Student: The target is a bacterial four helix bundle protein, with this sequence: MIGDNIAERLVDVAARTIRAASALPRTAAGKHIADQLLRCGTAPGACYEEARGAESRRDFVHKLGIARKEMHEARYWLRVAVRAGLFESSLLSGLLQELDELSAILGKSVLTARTNSKQAPG

The starting minibinder is: MSLIERVRQLVAAAAEALGMNEEQKRRLERIGLFLARKAEAGRLTGEQRRRFRRLLRILSRFERQ

All structures and binding effects discussed here are computed predictions, and none has been measured.

What does the binder mutation R27L do?

Tutor: R27, in the binder's second helix, lies against target A43 and A46. With leucine there, the variant is expected to be a weaker binder. It has no reliable placement on the target, so its contacts offer no explanation, though leucine may lack the reach of arginine. The starting design remains our template, the best design so far.

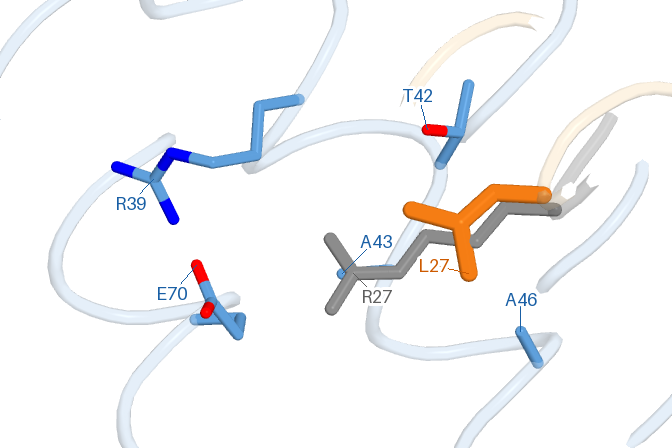
R27L is shown with the old side chain in gray, the new one in orange, and target R39, T42, A43, A46 and E70 in blue. Only one of the repeated predictions is pictured each time, with dashes for its possible hydrogen bonds; a bond that most other predictions lack is treated as absent in the text.

Student: Binder Q48, in the third helix, touches target E8. What happens with Q48N?

Tutor: This variant is expected to be a much stronger binder, and it becomes the template. N48 still touches target E8 and now hydrogen bonds to it. That glutamate also changes its salt bridge partner, from binder R51 to binder K38. The amide, on a side chain one carbon shorter, probably suits this polar cluster better.

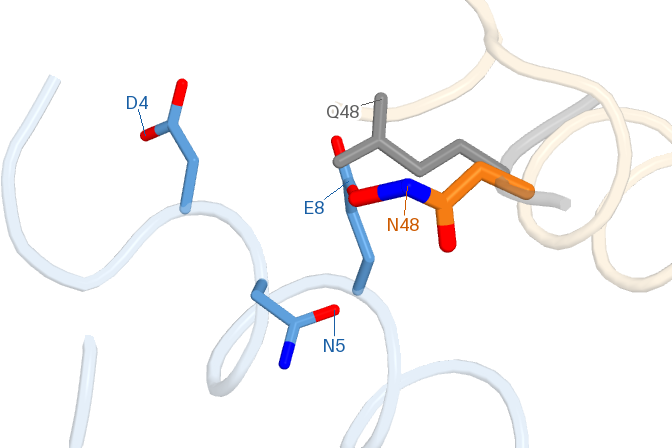
Q48N is shown beside target D4, N5 and E8.

Student: And L35Y, where the second-helix leucine rests on target E8 and V11?

Tutor: We expect a much weaker binder, so L35 stays. No dependable bound arrangement emerges. Tyrosine's large, rigid ring may simply not fit the space that leucine occupies.

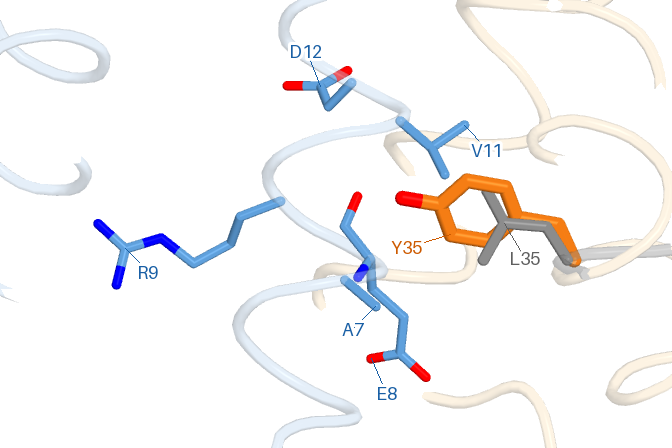
L35Y is overlaid on the template's pose, near target E8, V11 and D12.

Student: Binder I31, on the same helix, contacts target V11, G45 and A46. How does I31D fare?

Tutor: It is expected to be a far weaker binder. The binder sits differently, and D31 has no consistent contact with the target. Valine, glycine and alanine form a nonpolar patch that likely welcomes isoleucine but cannot repay the cost of stripping water from a carboxylate.

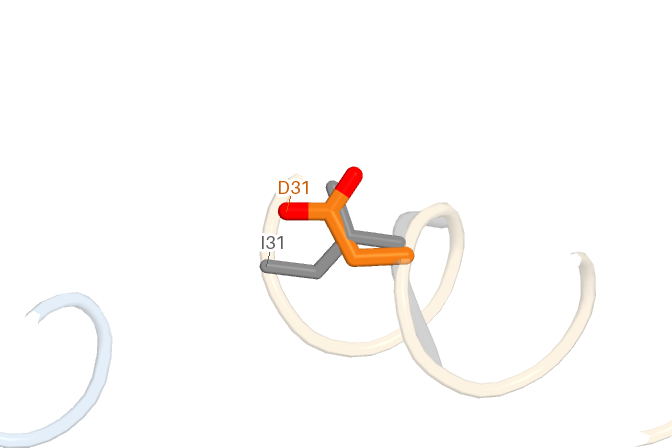
I31D is shown with the template overlaid on the variant's pose and no target residue near enough to draw.

Student: What about N48E, replacing the asparagine that hydrogen bonds to target E8?

Tutor: A weaker binder is expected, and the template keeps N48. The glutamate touches target E8 without the hydrogen bond, and the E8 salt bridge shifts from binder K38 back to R51. Binder M20 also loses contact with target I18. Glutamate is as long as the original glutamine, which may explain the return to the earlier pairing, and it puts two negative charges together.

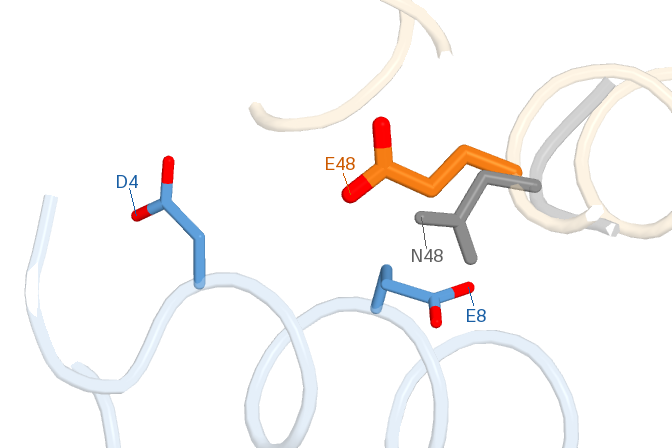
N48E is shown with target D4 and E8.

Student: In the third helix, binder I58 sits against target A15 and R19. What does I58M give?

Tutor: The expectation is a much weaker binder. Its position on the target is uncertain, so I can only suggest that flexible, unbranched methionine fails to reproduce the compact shape of isoleucine.

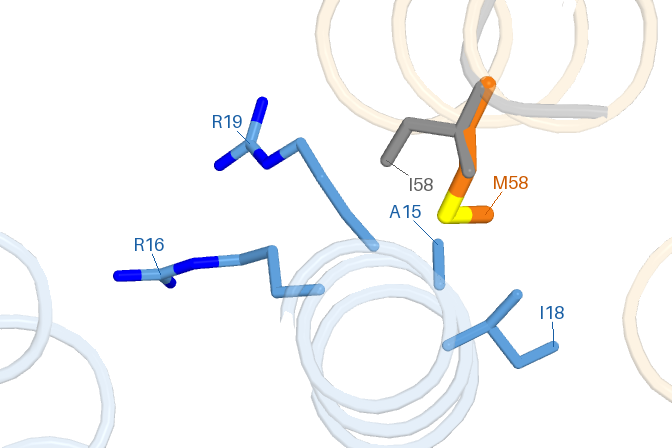
I58M is overlaid on the template's pose, beside target A15, R16, I18 and R19.

Student: One turn along, binder F62 covers target I18 and S22. How about F62M?

Tutor: That variant is expected to be a far weaker binder. M62 reaches target I18 but no longer S22, and binder M20 loses its own contact with I18. The broad aromatic ring seems to cover this patch in a way that a slender chain cannot.

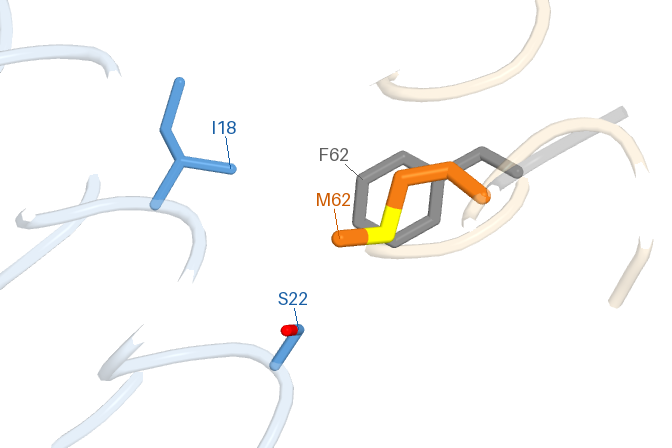
F62M is shown against target I18 and S22.

Student: Binder E47, also in the third helix, makes no lasting contact with the target. What comes of E47R?

Tutor: It is expected to be a stronger binder, so the template now carries E47R+Q48N. R47 has no lasting target contact either, which leaves the gain unexplained by contacts. One possibility is longer-range electrostatics, since this part of the binder is near the target's acidic E8 and D12.

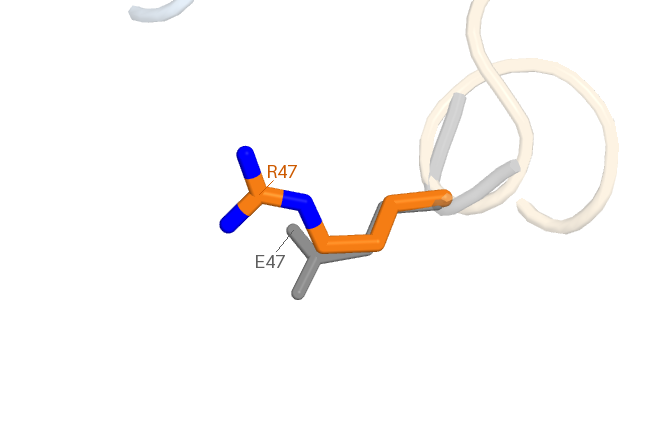
E47R is shown with no target residue near enough to draw.

Student: Back at the isoleucine on target A15 and R19, what does I58V do?

Tutor: Valine is expected to make a much weaker binder. V58 touches target I18 and R19 but leaves A15, and a contact gained between binder F34 and target E49 does not make up for the change. Valine keeps the branching of isoleucine with one carbon fewer, while methionine has similar bulk without the branching. Both size and shape appear to matter.

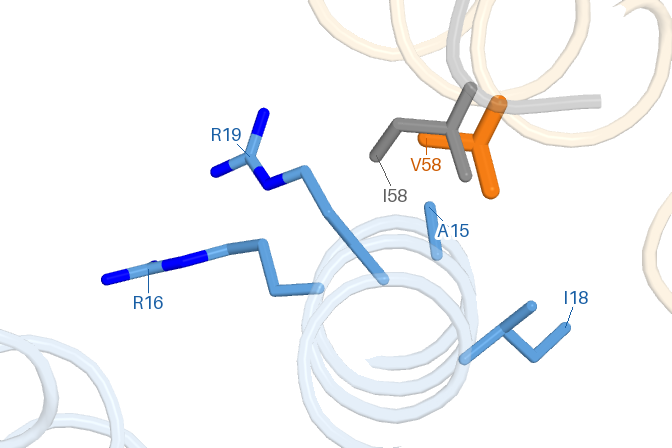
I58V is shown among target A15, R16, I18 and R19.

Student: Binder Q24, early in the second helix, leans on target R39. What is the prediction for Q24V?

Tutor: We expect a stronger binder, and the template becomes Q24V+E47R+Q48N. V24 contacts target L38 as well as R39. Elsewhere, binder R27 gains a contact with target T42, and binder N48 a hydrogen bond to target N5. A compact nonpolar group probably suits the target's leucine and the hydrocarbon stem of its arginine better than an amide does.

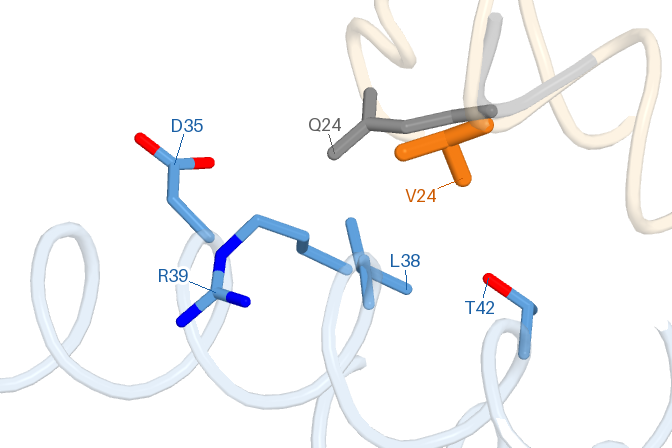
Q24V is shown with target D35, L38, R39 and T42.

Student: What if the leucine touching target E8 and V11 is changed by L35V?

Tutor: Predicted binding is about the same, and the template keeps L35. V35 holds on to target V11 while giving up E8. Taken with the tyrosine variant, this suggests that the site tolerates a smaller aliphatic side chain more readily than a bulky ring.

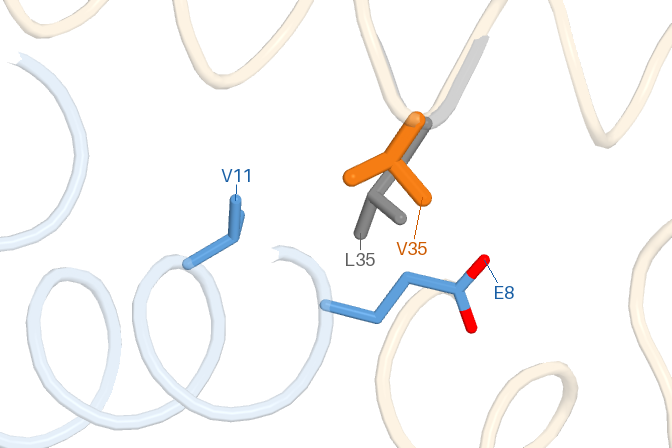
L35V is shown next to target E8 and V11.

Student: In the first helix, binder L18 meets target S22 and L38. How does L18N compare?

Tutor: It is expected to bind about as well as the template, which stays as it is. The asparagine only grazes those two target residues. Since thinning these contacts has so little effect, they are probably peripheral.

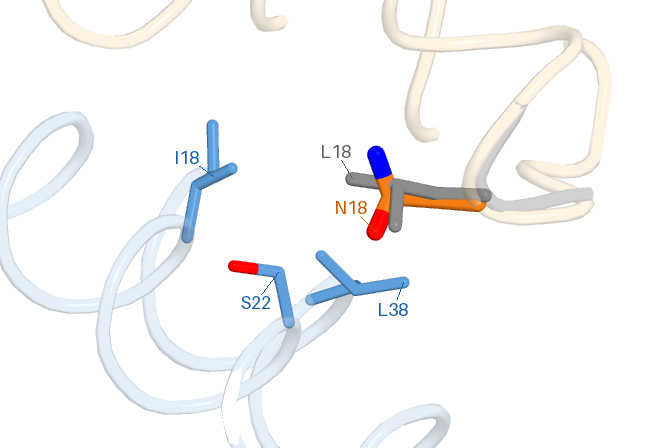
L18N is shown near target I18, S22 and L38.

Student: Binder F34, in the second helix, spans target A7, E8 and E49. What about F34R?

Tutor: A far weaker binder is expected. The binder takes up another position, in which R34 finds no stable target partner. Two nearby glutamates might look inviting for arginine, but the ring is likely useful as a flat nonpolar surface against their carbon chains and the alanine.

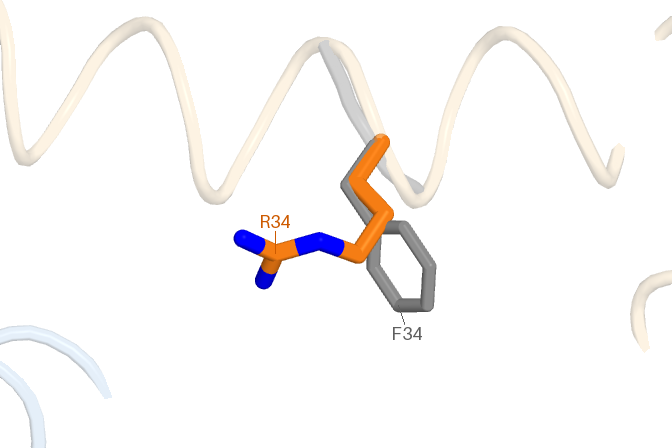
F34R is shown with the template overlaid on the variant's pose and no target residue within drawing range.

Student: On that same helix, binder L28 contacts target I18. What follows from L28I?

Tutor: The variant is expected to be a much weaker binder. I28 keeps target I18 and adds T42, but the salt bridge from binder R30 to target E50 disappears, as does the hydrogen bond from binder N48 to target N5. Branching closer to the backbone may nudge the helix enough to disturb distant polar pairs.

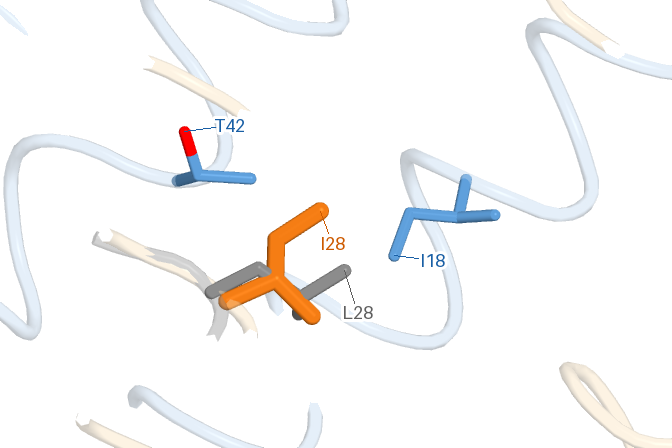
L28I is shown beside target I18 and T42.

Student: And I58G, at the position resting on target A15 and R19?

Tutor: Here we expect a far weaker binder, with no trustworthy placement on the target. Glycine removes the side chain entirely and tends to destabilize helices, and either effect could contribute.

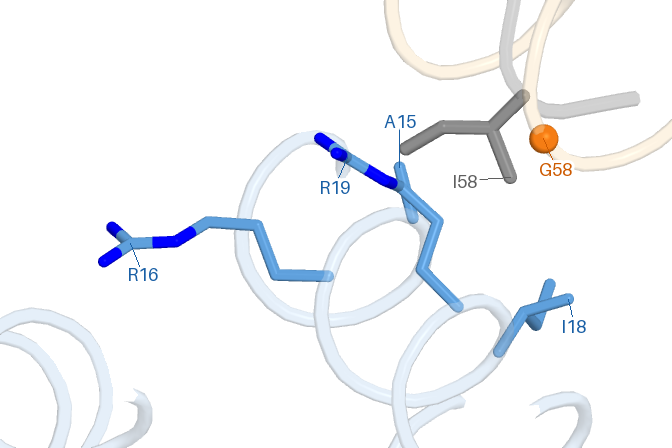
I58G is shown with target A15, R16, I18 and R19.

Student: Binder R54, in the third helix, forms a salt bridge with target D12. It also touches target R16 and lies near the positive charges of both R16 and R19. What does R54Q do?

Tutor: It is expected to give a much weaker binder. Q54 just brushes target R19, the salt bridge is gone, and binder N48 loses its hydrogen bond to target N5. Pairing with the aspartate apparently outweighs any repulsion from the target's arginines.

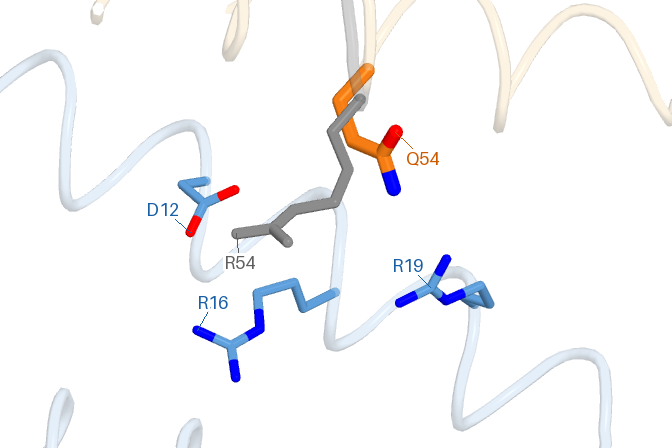
R54Q is shown among target D12, R16 and R19.

Student: Binder M20, in the loop between the first two helices, reaches target I18 and L38. How does M20V turn out?

Tutor: The expected result is a far weaker binder. V20 touches only target L38, and binder V24 loses its contact with that residue. Methionine's length probably lets it bridge both hydrophobic side chains from the loop.

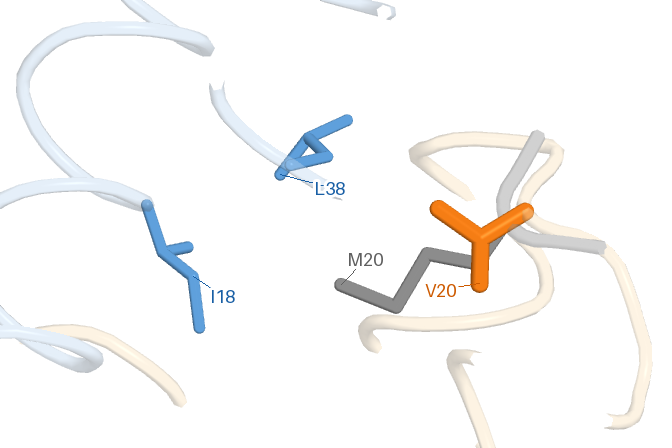
M20V is shown with target I18 and L38.

Student: What about K38S, where the second-helix lysine has a salt bridge to target E8?

Tutor: Serine is expected to make this a much weaker binder. S38 has no persistent target contact, and the hydrogen bond between binder N48 and target N5 is lost. Short and uncharged, serine presumably cannot support this polar cluster as lysine does.

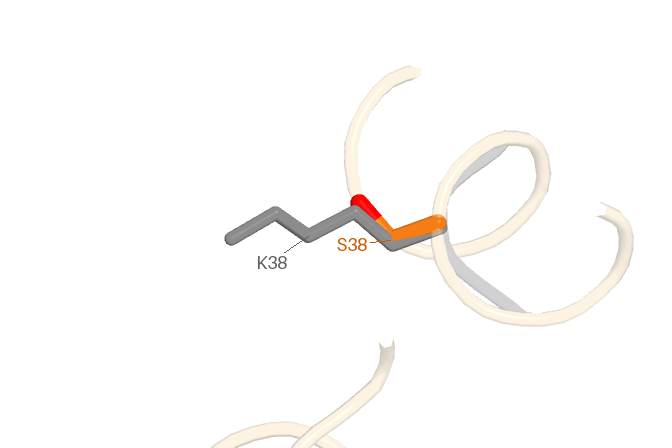
K38S is shown with the template overlaid on the variant's pose and no target residue close enough to include.

Student: For the phenylalanine on target I18 and S22, what does F62L bring?

Tutor: It is expected to be a far weaker binder, and its bound position cannot be assigned with confidence. Neither leucine nor methionine substitutes here, which suggests that the ring's size and flatness matter beyond being hydrophobic.

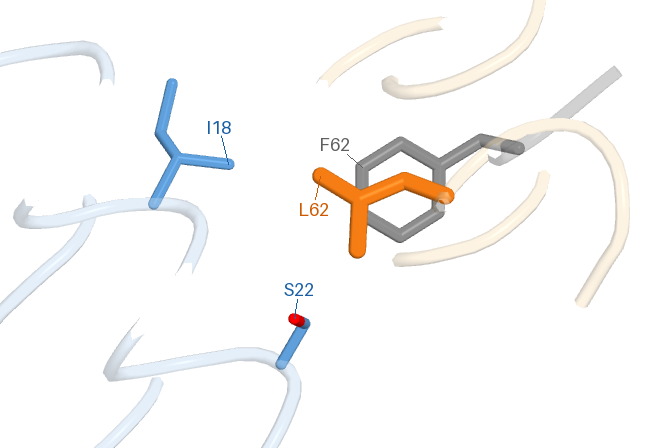
F62L is overlaid on the template's pose, beside target I18 and S22.

Student: Which design is best overall?

Tutor: The one carrying Q24V+E47R+Q48N, which is expected to be a much stronger binder than the starting design and has a confidently predicted interface. Its sequence is: MSLIERVRQLVAAAAEALGMNEEVKRRLERIGLFLARKAEAGRLTGRNRRRFRRLLRILSRFERQ

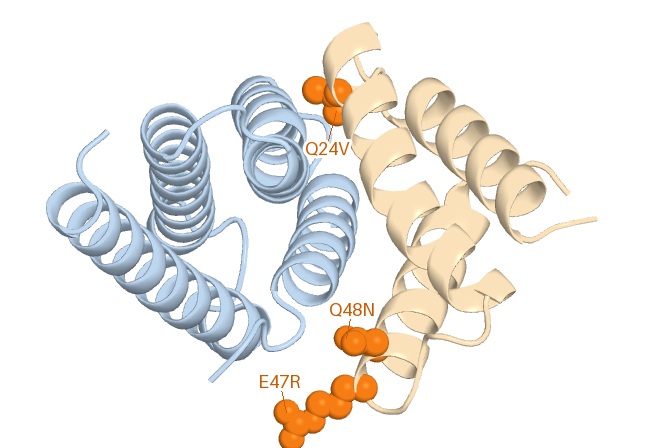
The whole final complex is shown with the target in pale blue, the binder in pale orange, and the side chains of Q24V+E47R+Q48N as orange spheres.

Student: So what does this target want from a binder?

Tutor: The predictions favor closely fitted nonpolar side chains. On the binder's second helix, that means L28 on target I18, I31 on target V11, G45 and A46, and F34 on target A7, E8 and E49. On the third, it means I58 on target A15 and R19, and F62 on target I18 and S22. The binder's long M20 and compact V24 share target L38.

Around these, they favor polar and positive partners for the target's acidic surface: binder K38 for target E8, R54 for target D12, and the short amide of N48 beside target N5 and E8. Binder R30 pairs with target E50, though no variant tests it directly. Arginine is also preferred to leucine at binder position 27, and to glutamate at 47.

Binder position 18 tolerates asparagine and 35 tolerates valine, with no predicted gain. The predictions argue against aspartate at 31, arginine at 34, tyrosine at 35, glutamate at 48, shortening M20, and removing the charges at 38 and 54. They also disfavor swaps that look conservative at 28, 58 and 62, where the exact shape of the side chain seems to count.